Designing an antibody Fv against a BolA-like protein

Target, BolA-like protein: MSLKAKLEEALTKALKPTFLELIDQSGGCGPSFVIKIVSKQFTNVKLLERHRMVNSAIAEHMPLIHSVSMKCKTPEEFHTETQNM

Starting heavy and light chains, each numbered sequentially: VH: EVQLVESGGGLVQPGGSLRLSCAASGYTFKYNRVNWVRQAPGKGLEWVGDIYVYTSVTNYNQNFKDRFTISRDKSKNTAYLQMNSLRAEDTAVYYCARGGLDVEGSNDLAYWGQGTLVTVSS VL: DIQMTQSPSSLSASVGDRVTITCRASESLINLGSVNYNWFQQKPGKAPKLLIYSLSKLQSGVPSRFSGSGSGTDFTLTISSLQPEDFATYYCHQDYQPPEAFGQGTKVEIK

The two are predicted to dock like this:
């Protein structure tokens, strides 16, 4: 199973996302990802704690990752964002 | 419009096996989760398990662990429920259900099929 | 696992009555927003129909006489003025974490 697939599995089991997208940006410096994740578990959770939840979910794989960035939204926040675009 | 159609139900003997299908049509199901829910005659609703279409990750109600397997075929927009070692108490209408298109709504069970009946009897 | 305890099991009511059905989740460690609590209506021979999601949000096409409220582990479905088409069985539901769970159901009967 690829590193991307392992991260997707870990995030899915831990955070039960309604939307999950990992964008592979590995350009030769090593594995790098942008994580776009929408989860009801982020409701009433401040952004720093959302990032901690994602980092905790993928912690086992972090030694293999050069960089990761993330966008963590609730379904309501994501719906509002798509309507404003 | 979004439609879910279950099929594959029927009469089966105890100890037998059956595979149910949940065919989906309409717009894309790329990031949706598909759920199986059952209802025994005259009883309430029981969540069986789910599959994430994007990742193929599954979750199961422990009552069915090791007897039921959920899978999917993205090219056919179809999810499957493989049921083995069937018992009389597995007699129920089996529904598939899923959340809204894309990430609309925050409920996993916004859209339901009409169900398929499984009868486990000698 | 989270268990959902629904009350009453059945009730009899007249058209025009205000009806309240309650549900309690077995665990208080879930998201305090309770946004993962939902209500379904089911008529005989039909699939369940989503009424209320995220505790209090009305699903598209559902009449405004249906409302949801609550906090913590306790939440309610209210029908402000019962109509003939509202005689059905109602289920509460949580979709925060697997296994997802439903209440036992409340059958709402005429008179």
């Amino acid at each position: 199973m690829s590193l991307k697939a392992k991260l997707e599995e870990a995030l899915t089991k831990a955070l039960k996302p309604t939307f999950l997208e990992l964008i592979d940006q590995s350009g030769g410096c090593g594995p790098s990802f942008v994580i776009k994740i929408v989860s009801k578990q982020f409701t009433n959770v401040k952004l720093l704690e959302r990032h901690r939840m994602v980092n905790s979910a993928i912690a086992e794989h972090m030694p293999l990752i050069h960089s990761v960035s993330m966008k963590c939204k609730t379904p309501e926040e994501f719906h509002t964002e798509t309507q404003n675009m | 419009e979004v439609q879910l159609v279950e099929s594959g139900g029927g009469l089966v003997q105890p100890g037998g096996s059956l595979r149910l299908s949940c065919a989906a049509s309409g717009y894309t199901f790329k990031y949706n989760r598909v759920n199986w829910v059952r209802q025994a005659p005259g009883k309430g609703l029981e969540w069986v398990g789910d599959i994430y279409v994007y990742t193929s990750v599954t979750n199961y109600n422990q009552n069915f662990k090791d007897r039921f397997t959920i899978s999917r075929d993205k090219s056919k927009n179809t999810a499957y429920l493989q049921m083995n070692s069937l018992r009389a108490e597995d007699t129920a209408v089996y529904y598939c259900a899923r959340g809204g298109l894309d990430v609309e709504g925050s409920n996993d069970l916004a859209y339901w099929g009409q169900g398929t009946l499984v009868t486990v009897s000698s | 696992d989270i268990q959902m305890t629904q009350s009453p099991s059945s009730l009899s009511a007249s058209v025009g009555d205000r009806v309240t059905i309650t549900c309690r989740a077995s665990e208080s460690l879930i998201n305090l927003g309770s946004v993962n609590y939902n209500w379904f209506q089911q008529k005989p021979g039909k699939a369940p129909k989503l009424l209320i999601y995220s505790l209090s949000k009305l699903q598209s096409g559902v009449p405004s006489r249906f409302s949801g409220s609550g906090s913590g582990t306790d939440f309610t479905l209210t029908i402000s003025s019962l109509q003939p088409e509202d005689f059905a069985t109602y289920y509460c539901h949580q979709d925060y974490q697997p296994p997802e769970a439903f209440g036992q159901g409340t059958k709402v009967e005429i008179k």

All structures and binding effects described here came from computation, not measurement.

Step 1. Aspartate was put in place of heavy Ser106, in CDR-H3. The starting design, the first template, had no reliable pose on the target, so the serine had no assignable contacts. The variant's predicted grip loosened. Its pose was also uncertain, leaving the loss unexplained.

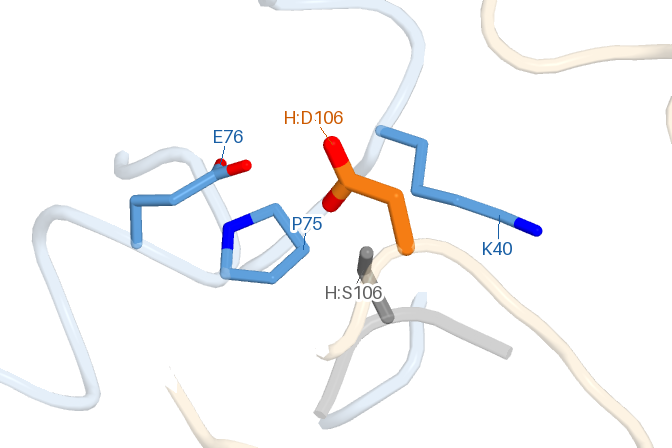
Aspartate in place of heavy Ser106 with target Lys40, Pro75 and Glu76; close-ups show the old side chain gray, the new one orange and target residues blue. Dashes in these pictures mark polar contacts in a single prediction; only those that persist from model to model count as bonds in the text.

Step 2. Isoleucine went in place of light Val35, a CDR-L1 residue with no known partners. Predicted affinity was roughly preserved. The change added only one carbon to a branched hydrophobic side chain, the pose remained unsettled, and the template was kept.

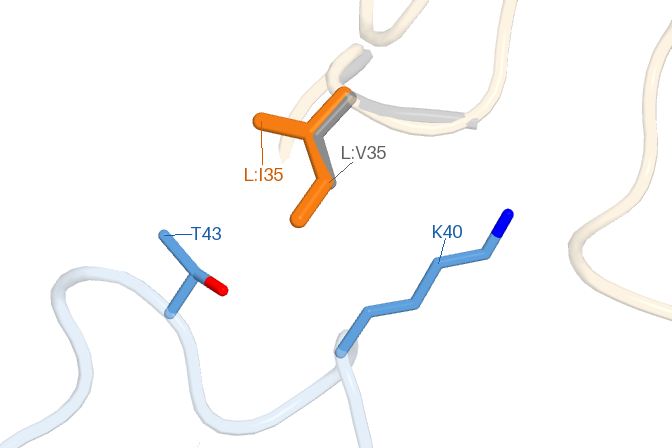
Isoleucine in place of light Val35 with target Lys40 and Thr43, the old binder overlaid on the new pose.

Step 3. Phenylalanine was tried in place of heavy Gly105, in CDR-H3, where contacts were likewise undefined. The binder was predicted to be inferior to the template. No dependable pose emerged, though losing a flexible glycine may have restricted the loop.

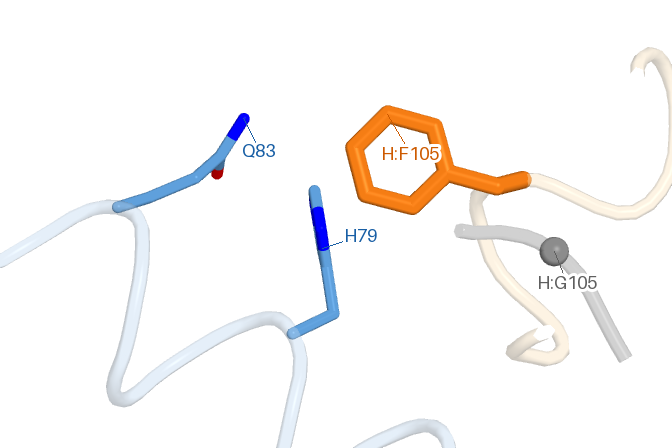
Phenylalanine in place of heavy Gly105, with target His79 and Gln83.

Step 4. Isoleucine in place of heavy Asp108 (CDR-H3) was combined with arginine in place of light Asn31 (CDR-L1). Neither old residue had established contacts. The modelled grip loosened. Both changes made the binder more positive, but neither could be singled out, and the pose stayed uncertain.

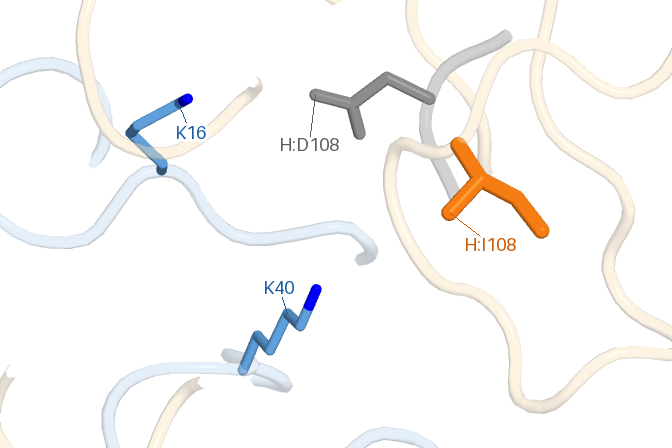
Isoleucine in place of heavy Asp108, with target Lys16 and Lys40.

Step 5. Glutamine went in place of heavy Val57, in CDR-H2, whose partners were unknown. Computed affinity slipped. A compact hydrophobic side chain had become longer and polar, but there were no trustworthy contacts to explain the result.

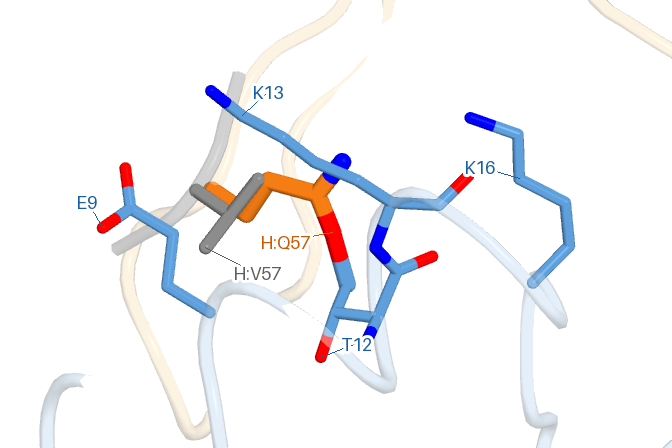
Glutamine in place of heavy Val57, with target Glu9, Thr12, Lys13 and Lys16.

Step 6. Proline was put in place of heavy Arg33, in CDR-H1, again without defined contacts. The predictions rated this binder below the template. It still lacked a settled pose; proline constrains the backbone and removes its hydrogen-bond donor, which may have suited this position poorly.

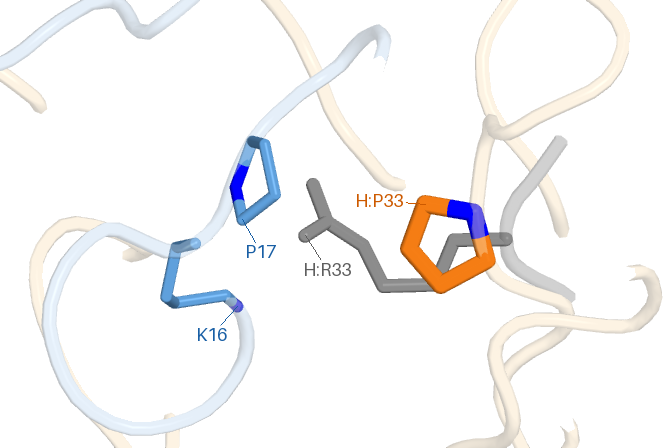
Proline in place of heavy Arg33, with target Lys16 and Pro17.

Step 7. Tryptophan in place of heavy Asp50 (CDR-H2) came with tyrosine in place of light Gln97 (CDR-L3). Neither original residue could be located against the target. The predicted grip loosened. The two aromatic rings brought no reliable pose, and their effects could not be separated.

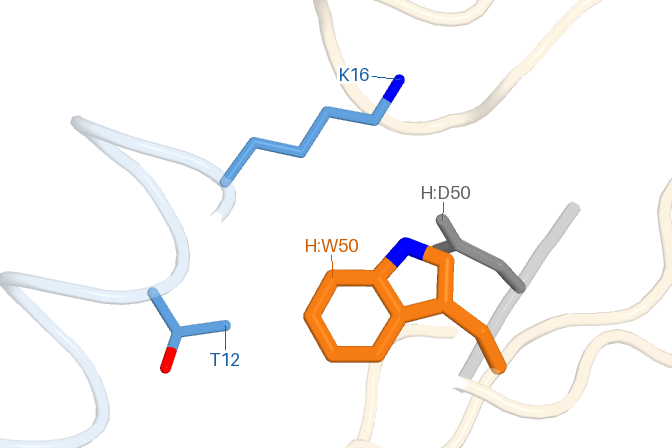
Tryptophan in place of heavy Asp50, with target Thr12 and Lys16.

Step 8. Isoleucine was tried in place of heavy Glu104, in CDR-H3, whose surroundings were also unresolved. Predicted affinity climbed sharply, and the variant became the template. A credible pose now appeared, although the isoleucine only grazed target Thr18 and Pro75. Such light contact hardly explained so large a gain. Removing a charge that was costly to bury, or that was repelled by target Glu76, may have mattered more.

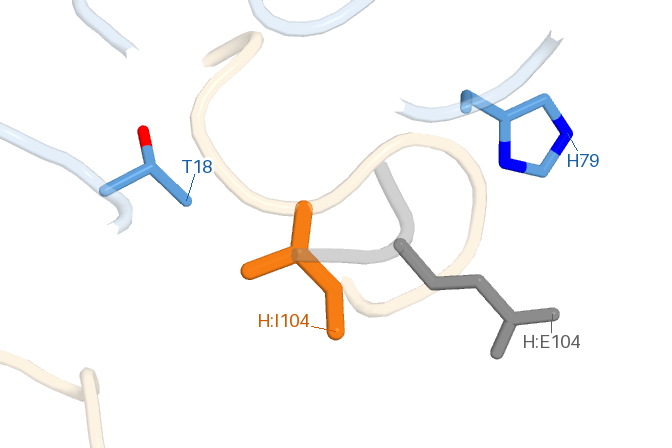
Isoleucine in place of heavy Glu104, with target Thr18 and His79.

Step 9. Aspartate in place of heavy Asn59 (CDR-H2) was paired with leucine in place of light Tyr96 (CDR-L3). The asparagine had brushed target Lys13, while the tyrosine had rested against target Gln41 and formed a backbone hydrogen bond to it. The binder was predicted to be inferior to the template. Heavy Asp59 and Asp50 gained salt bridges to target Lys16, and the leucine lay against target Lys40 and Gln41. However, heavy Asp108 lost its bridge to Lys16, light-chain hydrogen bonds to all three of those target residues disappeared, and heavy Arg33 approached the like-charged Lys40. The rearrangement probably cost more than it returned.

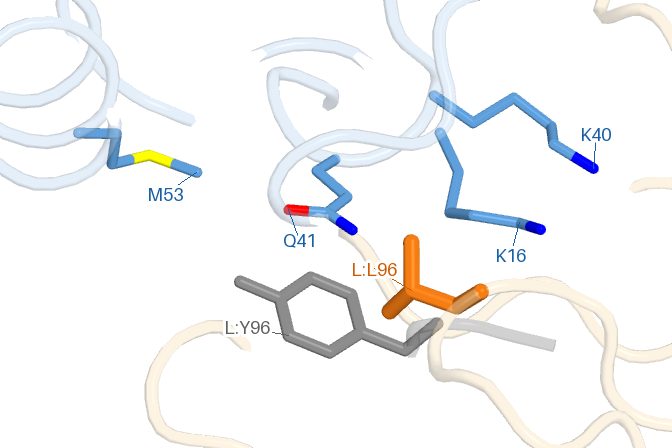
Leucine in place of light Tyr96, with target Lys16, Lys40, Gln41 and Met53.

Step 10. Tryptophan went in place of heavy Arg33, whose positive charge had sat close to target Lys16. The modelled grip tightened, and this change was carried forward. The indole packed against target Thr12 and Lys16 and hydrogen-bonded to the backbone of target Pro17. Heavy Asp50 gained a salt bridge to Lys16 and heavy Tyr54 engaged target Glu8, though a few other contacts were lost. Proline had also removed the charge, in the earlier template, without benefit, so the ring's packing and hydrogen bond probably mattered alongside relief of repulsion.

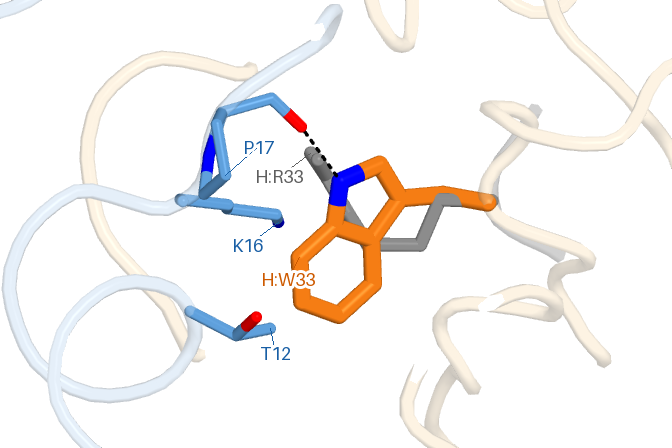
Tryptophan in place of heavy Arg33, with target Thr12, Lys16 and Pro17.

Step 11. Aspartate was put in place of light Asn36, a CDR-L1 residue in slight contact with target Lys40. Computed affinity slipped. The aspartate did form a salt bridge with that lysine, so the contacts alone did not explain the loss. Stripping water from a carboxylate may have cost more than the ion pair repaid.

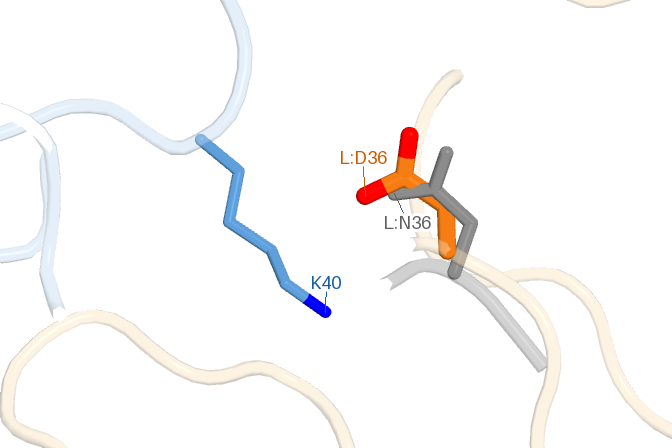
Aspartate in place of light Asn36, with target Lys40.

Step 12. Asparagine went in place of heavy Tyr31, in CDR-H1, which had leaned on target Phe19. The binder was predicted to be on par with the template, which was retained. Asparagine kept the Phe19 contact and added a hydrogen bond to the backbone of target Leu20, perhaps compensating for the lost aromatic surface.

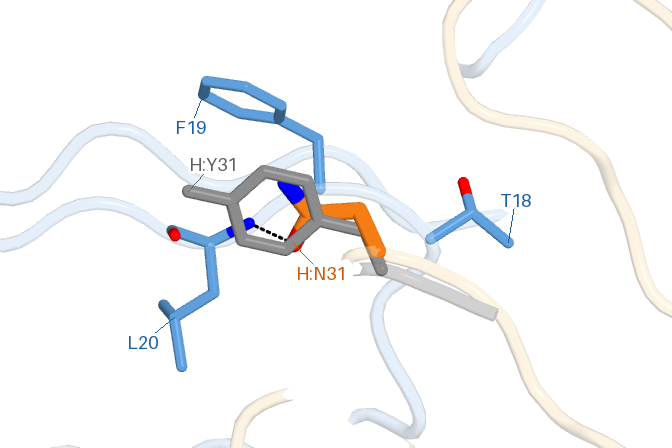
Asparagine in place of heavy Tyr31, with target Thr18, Phe19 and Leu20.

Step 13. Phenylalanine in place of heavy Trp33 was combined with isoleucine in place of heavy Asn107 (CDR-H3). The tryptophan had contacted target Thr12, Lys16 and the Pro17 backbone; the asparagine had no lasting partner on the target. The predicted grip loosened greatly, and the pose became unreliable. Phenylalanine is smaller and lacks the indole's hydrogen-bond donor, a plausible cause, but the isoleucine could also have disturbed its loop.

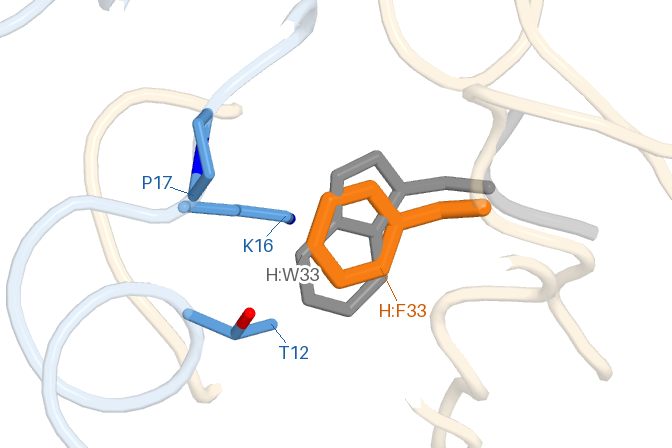
Phenylalanine in place of heavy Trp33, with target Thr12, Lys16 and Pro17.

Step 14. Valine in place of heavy Thr55 (CDR-H2) came with aspartate in place of light Glu100 (CDR-L3). The threonine had packed against target Glu8 and Thr12 and hydrogen-bonded to the latter; the glutamate had paired with target Lys16. Predicted affinity fell steeply. Valine, lacking a hydroxyl, touched target Glu8 and Glu9 but lost Thr12, while the aspartate kept the salt bridge. The missing hydrogen bond was the visible suspect, although the shorter acid may have contributed.

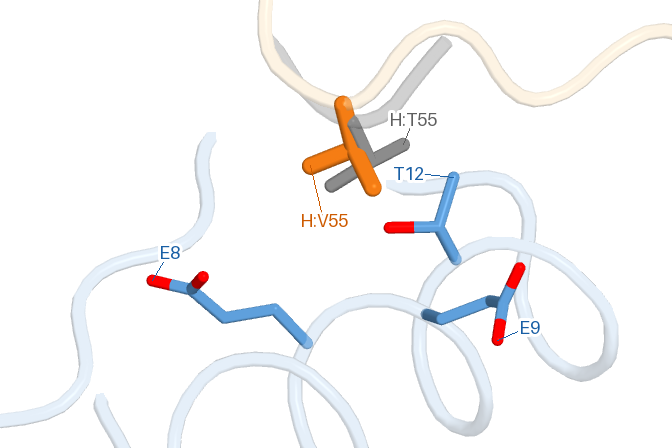
Valine in place of heavy Thr55, with target Glu8, Glu9 and Thr12.

Step 15. Aspartate was again tried in place of heavy Ser106, which in this template lightly touched target Lys40. The binder was predicted to be far inferior to the template. The aspartate made no persistent target contact, and so small a difference in contacts did not account for the drop. Together with step 1, this suggested that the position tolerated a negative charge poorly.

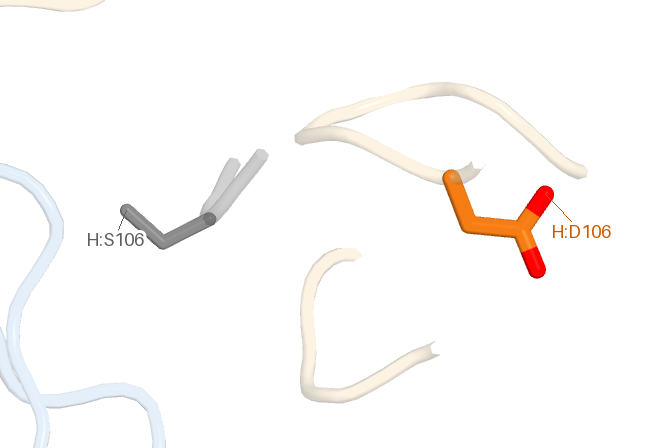
Aspartate in place of heavy Ser106, the old binder overlaid on the new pose, with no target residue near enough to draw.

Step 16. Proline in place of heavy Val103 (CDR-H3) was paired with asparagine in place of light Leu32 (CDR-L1). The valine had just reached target Pro75 and His79, and the leucine had no stable target contact. The computed grip tightened, and both changes entered the template. Proline settled against target Pro75, Glu76 and His79, and neighboring heavy Asp102 gained a hydrogen bond to His79. The asparagine skimmed the target loop at Thr43, Asn44 and Val45. A stiffer CDR-H3 may have fitted the target helix better, while a polar residue suited that largely polar loop, but neither change was tested alone.

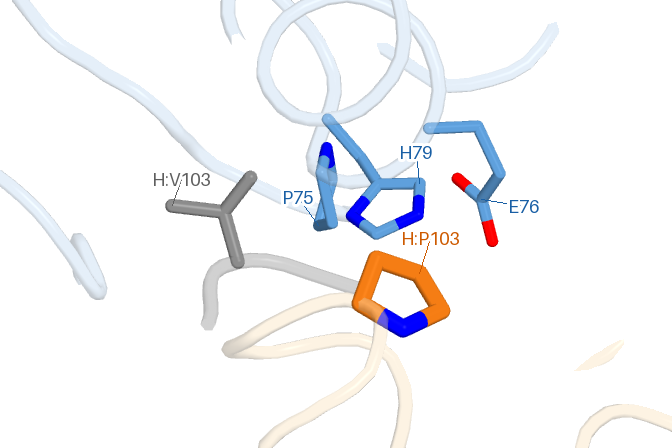
Proline in place of heavy Val103 with target Pro75, Glu76 and His79, the old binder overlaid on the new pose.

Step 17. Asparagine in place of heavy Asp102 accompanied valine in place of light Ser34 (CDR-L1). The aspartate had hydrogen-bonded to target His79; the serine had no regular target partner. Modelled affinity dropped heavily. The asparagine lost hold of His79, while valine pressed against target Lys40, Gln41 and Thr43. Light Asn36 gained a hydrogen bond to Lys40, but light Asp95 lost its backbone bond there, and heavy Asp108 and light Pro98 let go of target Lys16. Either the lost charge or the added bulk could have unsettled this network.

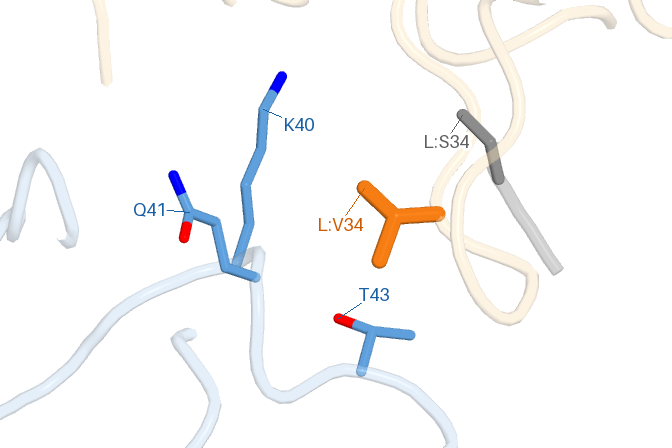
Valine in place of light Ser34, with target Lys40, Gln41 and Thr43.

Step 18. Arginine in place of light Asn31 was combined with aspartate in place of light Asn36. The former asparagine had no consistent target contact, and the latter lay against target Lys40. The predictions placed this binder below the template. Arginine reached target Gln41 and aspartate paired with Lys40, but heavy Asp108 lost its own bridge to that lysine, and heavy Pro103 left target Pro75 and Glu76. The new salt bridge may simply have displaced an existing one. The aspartate had been unfavorable alone in step 11, whereas the arginine's share remained unknown.

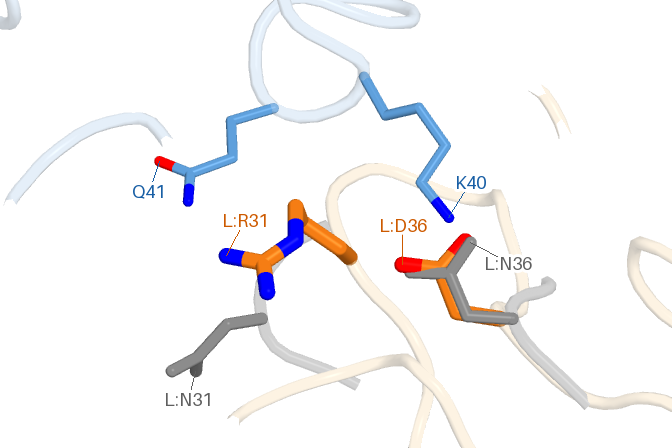
Arginine in place of light Asn31 and aspartate in place of light Asn36 with target Lys40 and Gln41, the old binder overlaid on the new pose.

The best design overall was the template from step 16, carrying heavy Trp33, Pro103 and Ile104 and light Asn32. It had a confidently modelled interface and was predicted to bind far better than the start.

Final sequences: VH: EVQLVESGGGLVQPGGSLRLSCAASGYTFKYNWVNWVRQAPGKGLEWVGDIYVYTSVTNYNQNFKDRFTISRDKSKNTAYLQMNSLRAEDTAVYYCARGGLDPIGSNDLAYWGQGTLVTVSS VL: DIQMTQSPSSLSASVGDRVTITCRASESLINNGSVNYNWFQQKPGKAPKLLIYSLSKLQSGVPSRFSGSGSGTDFTLTISSLQPEDFATYYCHQDYQPPEAFGQGTKVEIK

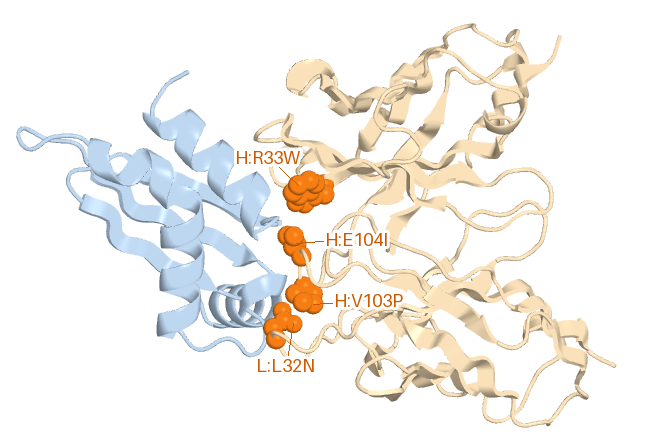
The final complex, with the target pale blue, the binder pale orange and side chains differing from the start as orange spheres.

The predictions favored a binder that surrounded two target lysines with well-placed acids. Target Lys16 paired with heavy Asp50, heavy Asp108 and light Glu100, and was flanked by heavy Trp33 and light Pro98. Target Lys40 paired with heavy Asp108 and light Asp95, with neutral light Asn36 alongside.

Around these, the predictions favored close packing supported by hydrogen bonds. Heavy position 33 suited a large ring able to donate to the target Pro17 backbone. The target helix from Glu8 to Lys13 was covered by heavy Tyr52, Tyr54, Thr55 and Val57, with a hydroxyl apparently useful at 55. The target helix bearing Pro75, Glu76 and His79 met compact heavy Pro103, a hydrogen-bonding acid at heavy 102 and a salt bridge from light Lys57. Heavy 104 did much better with isoleucine than glutamate, while heavy 31, against target Phe19, accepted tyrosine or asparagine.

The predictions argued against arginine or proline at heavy 33, and against acids at heavy 104, heavy 106 and light 36. Adding a salt bridge to either target lysine was not enough to improve a design, particularly when existing contacts were lost in exchange.